Engineer: How does a small protein cover a helical surface where nonpolar side chains lie close to charged and polar ones? The target is the allosteric (dimerisation) domain-containing protein of bacterial 2-isopropylmalate synthase, LeuA, and the design is an 89-residue minibinder.

Target: MEASGGGPVDASFQAIEKAINSGSHLLLYSVNNITSGTDAQGEVTVRLEKDGLIVNGQGADTDIVIASAMAYINALNKLMTSMERQHPQV

Starting binder: NNHSGKVTDQEMADFTAKQVLAIIELLMELAGEPSVTPEKFDMVVDLAIKTLKNMASKLKSKKHRRIIKEKIKEAEKIFAELQEKVRNR

Analyst: It has to bury nonpolar surface while leaving charges a partner or access to water. Every structure and binding outcome here comes from computation, not experiment. Each variant carries mutations in the binder and is compared with the parent, the best design so far.

Engineer: Is predicted binding gained or reduced with V44→S?

Analyst: Reduced. V44, on the binder's second helix, packs against target I66, which serine hardly reaches. A smaller, polar side chain probably leaves that hydrophobic surface poorly covered.

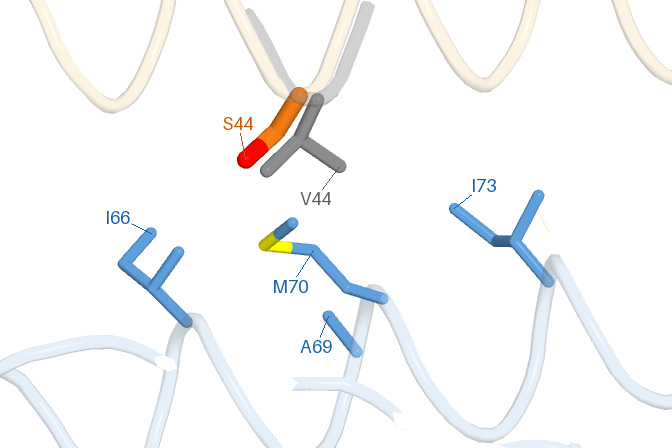
V44→S beside target I66, A69, M70 and I73, with the old side chain gray, the new one orange and target residues blue. The close-ups each come from a single predicted structure, whose polar contacts are dashed; only those that persist from model to model count as bonds in the text.

Engineer: Is the target expected to be bound less tightly after S35→M/K40→V?

Analyst: Yes, less tightly. Binder loop residue S35 hydrogen-bonds to target D63, while K40, on helix 2, forms a salt bridge with target D61 and a hydrogen bond with T62. The replacements lose these links, though valine still meets target I66. Losing polar partners is the likely cost, but the two mutations cannot be weighed separately.

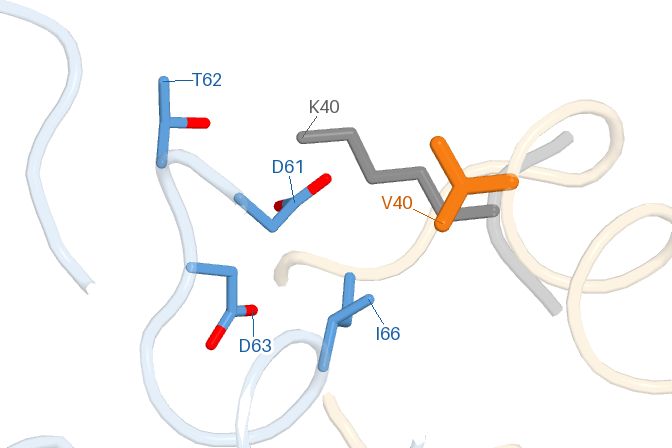
K40→V with target D61, T62, D63 and I66.

Engineer: Is F15→I/T16→R deleterious to modelled binding?

Analyst: Yes, deleterious. On helix 1, F15 spans target G23, K50, L76, L79 and M83, whereas isoleucine keeps only M83. Arginine improves on threonine's glancing contact with target M80 and pairs with E84, but binder Q19 loses its hydrogen bond to target Y72. The losses apparently outweigh the new salt bridge.

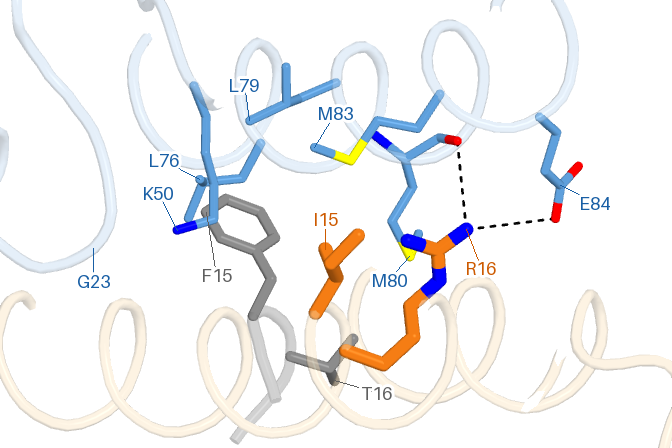
F15→I/T16→R with target K50, L76, L79, M80, M83 and E84.

Engineer: How does Q19→Y alter the computed interaction?

Analyst: It leaves it about the same. This helix 1 position gives up its hydrogen bond to target Y72, keeps L76 and adds M80, while binder F15 and K58 shed some packing. The changes may cancel, and the starting design remains the parent.

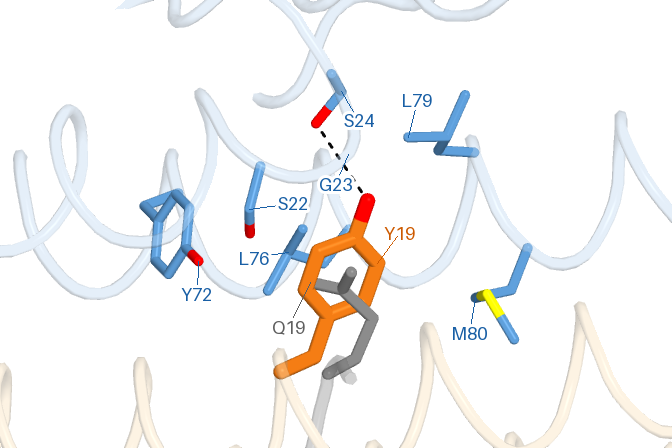
Q19→Y with target Y72, L76 and M80.

Engineer: Does K40→Y raise or lower predicted binding?

Analyst: It lowers it sharply. The variant cannot be placed reliably on the target, so tyrosine's contacts are unknown. Both variants lacking this lysine fare worse, suggesting that its positive charge suits the acidic patch around target D61.

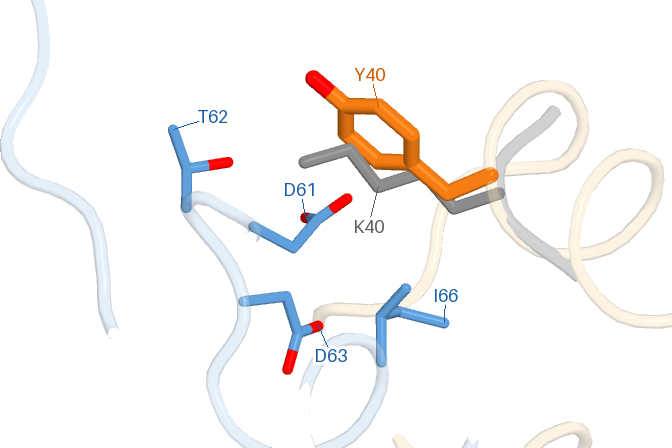
K40→Y with target D61, T62, D63 and I66.

Engineer: Will the modelled hold on the target loosen after L30→K?

Analyst: Yes, it loosens. Lysine lies against target V65 and A69 just as the helix 1 leucine does, but probably pays for bringing a charge to a nonpolar patch. Nearby, binder L26 loses target I16, and binder E29 loses target A15.

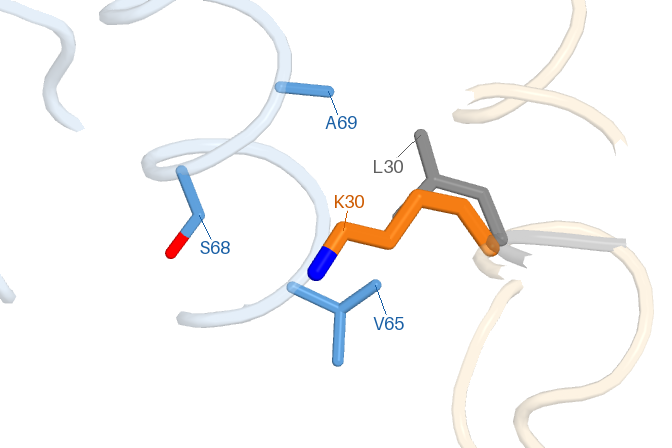
L30→K near target V65, S68 and A69, with the old binder laid onto the new pose.

Engineer: Is E11→D predicted to harm binding?

Analyst: No, it is advantageous in the prediction, and this variant becomes the parent. Either acid on helix 1 only grazes target M83. Binder K60 gains contact with target H87, but the local contacts do not explain the improvement.

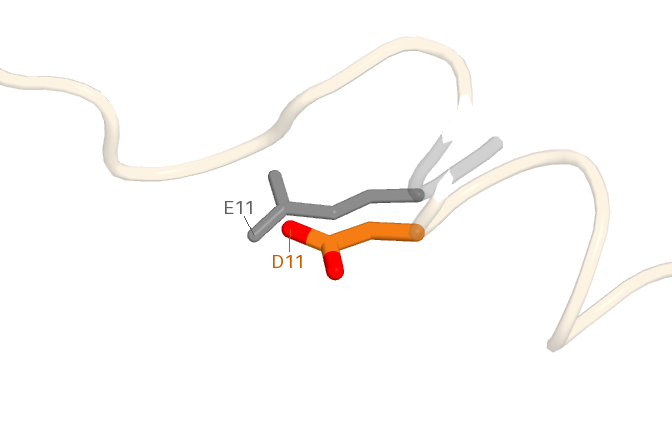
E11→D, with no target residue close enough to be drawn.

Engineer: What does D9→F do to the modelled interaction?

Analyst: It leaves it essentially unaltered, so D9 stays. Both side chains rest against target H87 from helix 1, and the aromatic ring finds no additional partner.

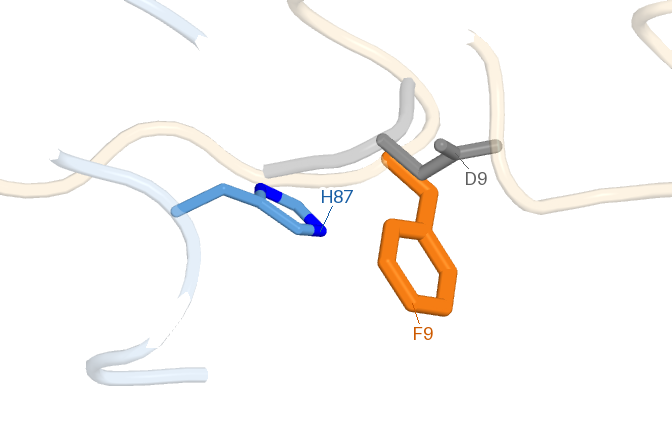
D9→F with target H87.

Engineer: Is computed binding gained or reduced with K60→L?

Analyst: Neither, and the parent stands. Leucine preserves this binder loop's contact with target H87, so the charge seems dispensable. Binder E33 and P34 pick up target P8 without evident benefit.

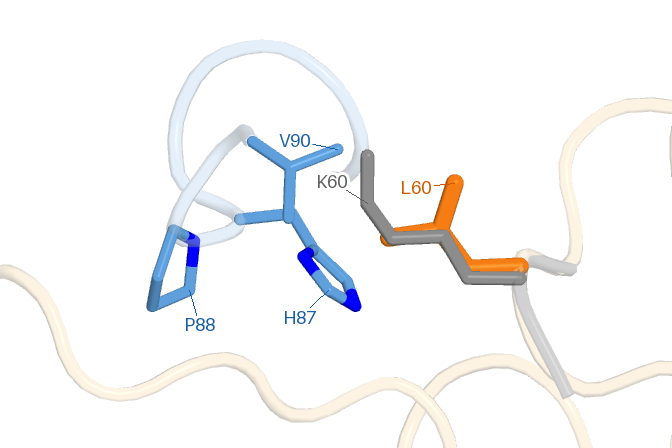
K60→L with target H87, P88 and V90.

Engineer: Should we expect looser binding after E33→D/M55→E?

Analyst: Yes, it is predicted to be far looser. Either acid at binder loop position 33 hydrogen-bonds to target S12. On helix 2, glutamate takes methionine's place against target M80, while binder K58 leaves M80 and hydrogen-bonds to target T81. A carboxylate on nonpolar surface is the plausible culprit, although neither mutation appears alone.

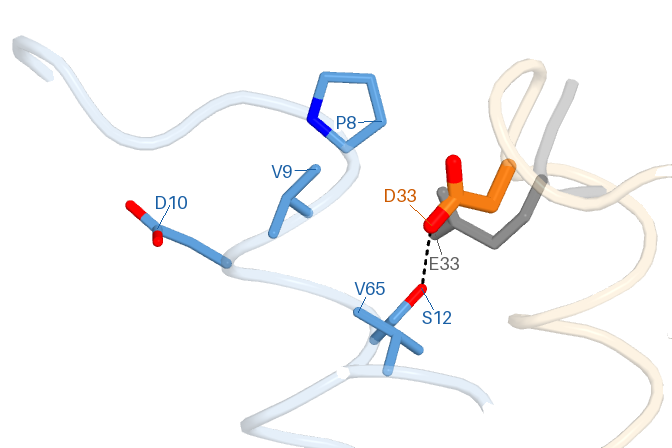
E33→D with target P8, V9, S12 and V65.

Engineer: Is T16→A/E29→F deleterious to computed binding?

Analyst: No, it is advantageous, and both helix 1 mutations carry forward. Position 16 only brushes target M80 either way. E29 meets target A15, whereas phenylalanine covers A11 and S12 too. Elsewhere, binder L26 gains target I73 and binder M55 gains target L76, while binder M12 and F15 lose some contacts. The ring's broader coverage may help, but the credit belongs to the pair.

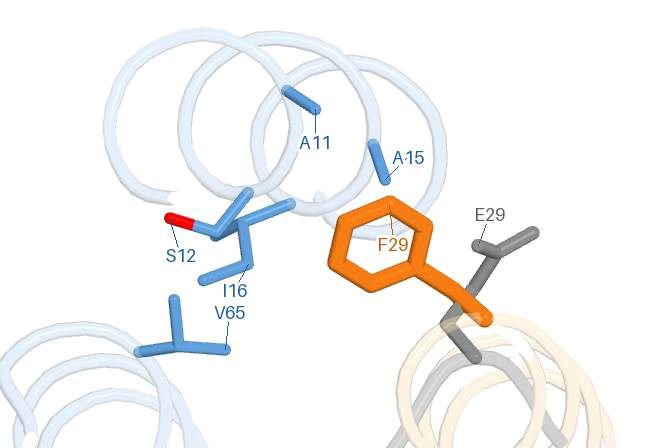
E29→F with target A11, S12 and A15.

Engineer: How does M12→Q change the predicted interaction?

Analyst: It diminishes it. M12, on helix 1, lies against target M80, M83 and E84. Glutamine keeps the methionines but loses E84, and binder V7 and M43 also lose contacts. Though similar in length, an amide is probably a poorer match for those nonpolar neighbours.

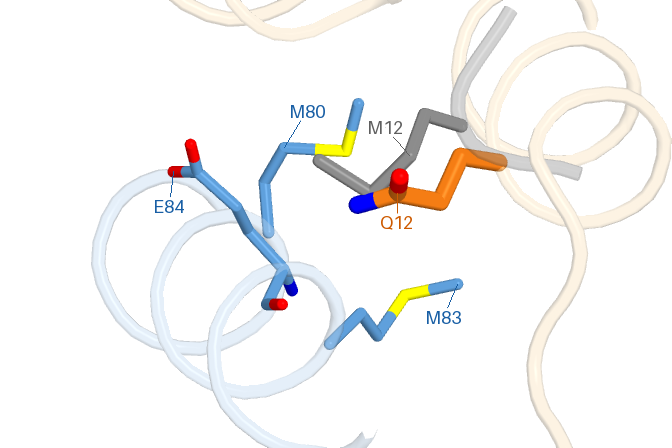
M12→Q with target M80, M83 and E84.

Engineer: Does modelled binding rise or fall with D11→E?

Analyst: Neither, so D11 stays. Aspartate skims target M83, and glutamate has no lasting target contact. Since reversing the earlier mutation costs nothing clear in this parent, its benefit may depend on the surrounding sequence.

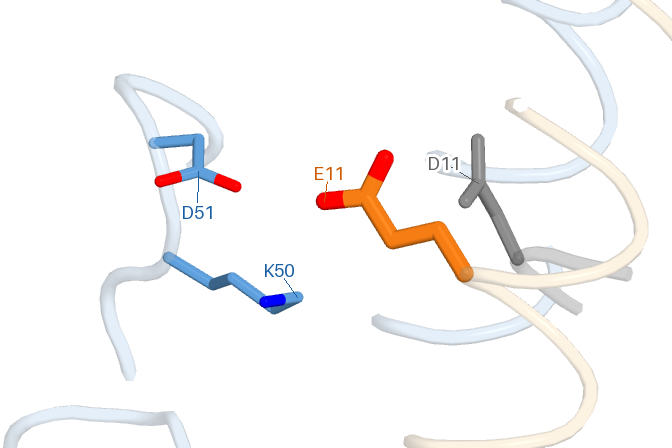
D11→E with target K50 and D51.

Engineer: Will the target be held less tightly after F15→L?

Analyst: No, about equally tightly in the prediction, and F15 is retained. Leucine reaches the same target residues: K50, L79, M80 and M83. An aromatic ring therefore seems optional. Isoleucine's narrower reach may reflect its branching near the backbone, but it comes with T16→R and a different parent.

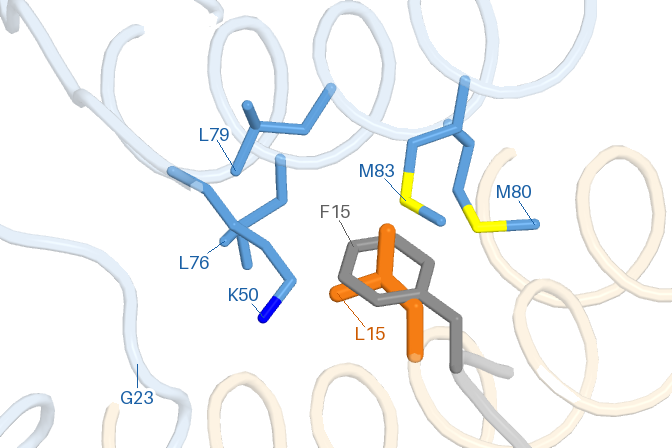
F15→L with target K50, L79, M80 and M83.

Engineer: Is predicted binding gained or reduced with E25→L?

Analyst: Gained, making this the new parent. E25, on helix 1, has no stable partner on the target, while leucine settles against target I16, probably extending the hydrophobic interface. Binder K18 also gains a hydrogen bond to the backbone of target I20, though binder Q19 loses target L76.

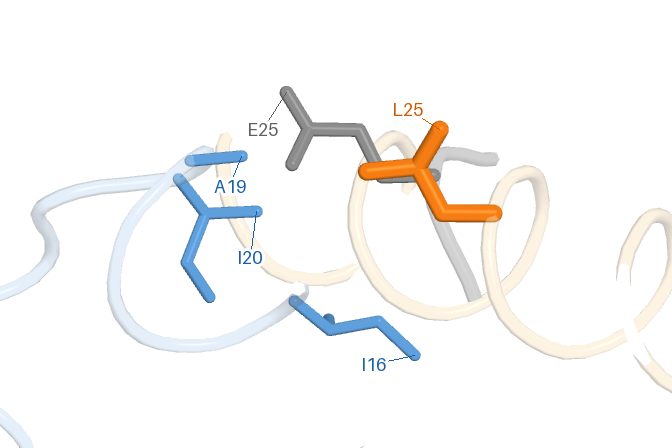
E25→L with target I16, A19 and I20.

Engineer: Is A22→R expected to hurt binding?

Analyst: Yes, modelled binding suffers. A22, on helix 1, sits against target I20. Arginine reaches target I16, Y72 and L76, forms a salt bridge with E17 and hydrogen-bonds to S22, S24 and Y72. Yet binder K18 loses its bond to target I20, and binder L26 loses target I16. The bulky, charged group may disturb a close fit more than its new contacts repay.

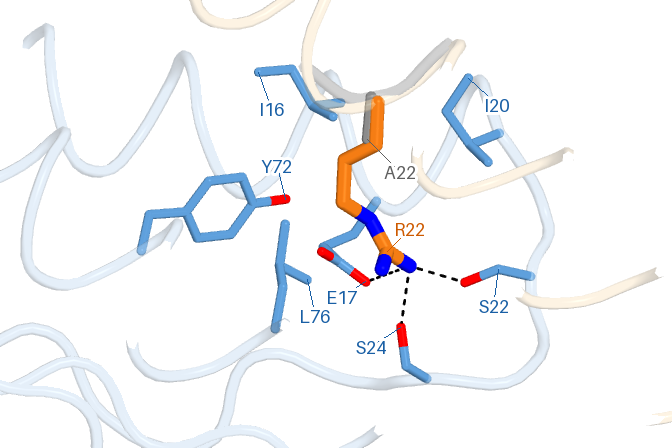
A22→R with target I16, E17, I20, S22, S24, Y72 and L76.

Engineer: How does F29→W/V44→I alter the computed interaction?

Analyst: It diminishes it. In this parent, F29 touches target V9 and S12, and tryptophan adds F13, I16 and V65. Isoleucine keeps target I66 and adds M70. However, binder L25 loses target I16, and binder K18 loses its hydrogen bonds to the target backbone. Added bulk may displace useful contacts, though either mutation could be responsible.

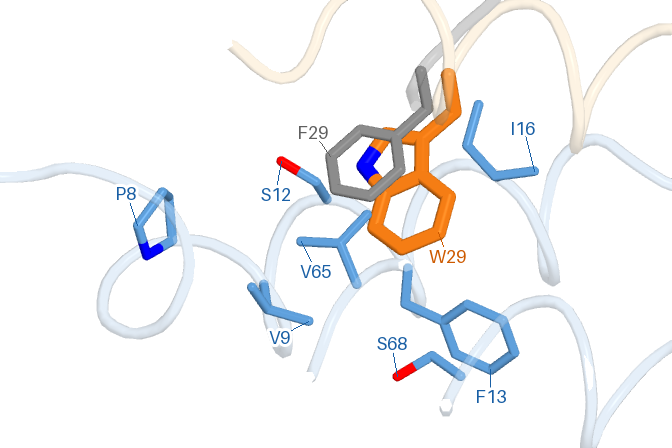
F29→W with target V9, S12, F13, I16 and V65.

Engineer: Which design ranks highest overall?

Analyst: The one carrying E11→D/T16→A/E25→L/E29→F. It is predicted to bind far better than the start, and its interface is modelled with confidence.

Final binder: NNHSGKVTDQDMADFAAKQVLAIILLLMFLAGEPSVTPEKFDMVVDLAIKTLKNMASKLKSKKHRRIIKEKIKEAEKIFAELQEKVRNR

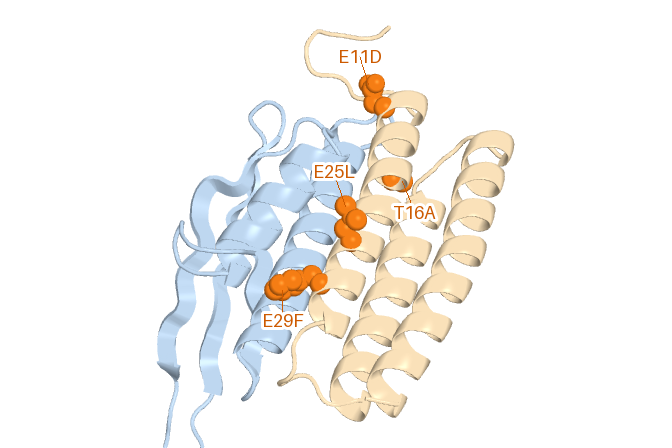
The final complex, with the target pale blue, the binder pale orange and side chains that differ from the start as orange spheres.

Engineer: What does this target want from a binder?

Analyst: The predictions favor a broad nonpolar face across two helices. On binder helix 1, that means methionine at 12 and phenylalanine or leucine at 15 against target M80 and M83, a small residue at 22 against target I20, and L25, L26, F29 and L30 over the region around target V9, I16 and A69. On helix 2, binder V44, L47 and M55 cover target I66, M70, I73 and M80.

They also favor polar partners around that face: binder K40 with target D61 and T62, binder S35 with target D63, and binder K18 with the target backbone. Binder N54 and K58 pair with target N77 and E84, although their roles, like those of binder K18, L26 and L47, are inferred without direct mutation.

They disfavor removing the lysine at 40, putting polar or charged groups at binder positions 12, 30, 44 and probably 55, and adding bulk that gains contacts at its neighbours' expense.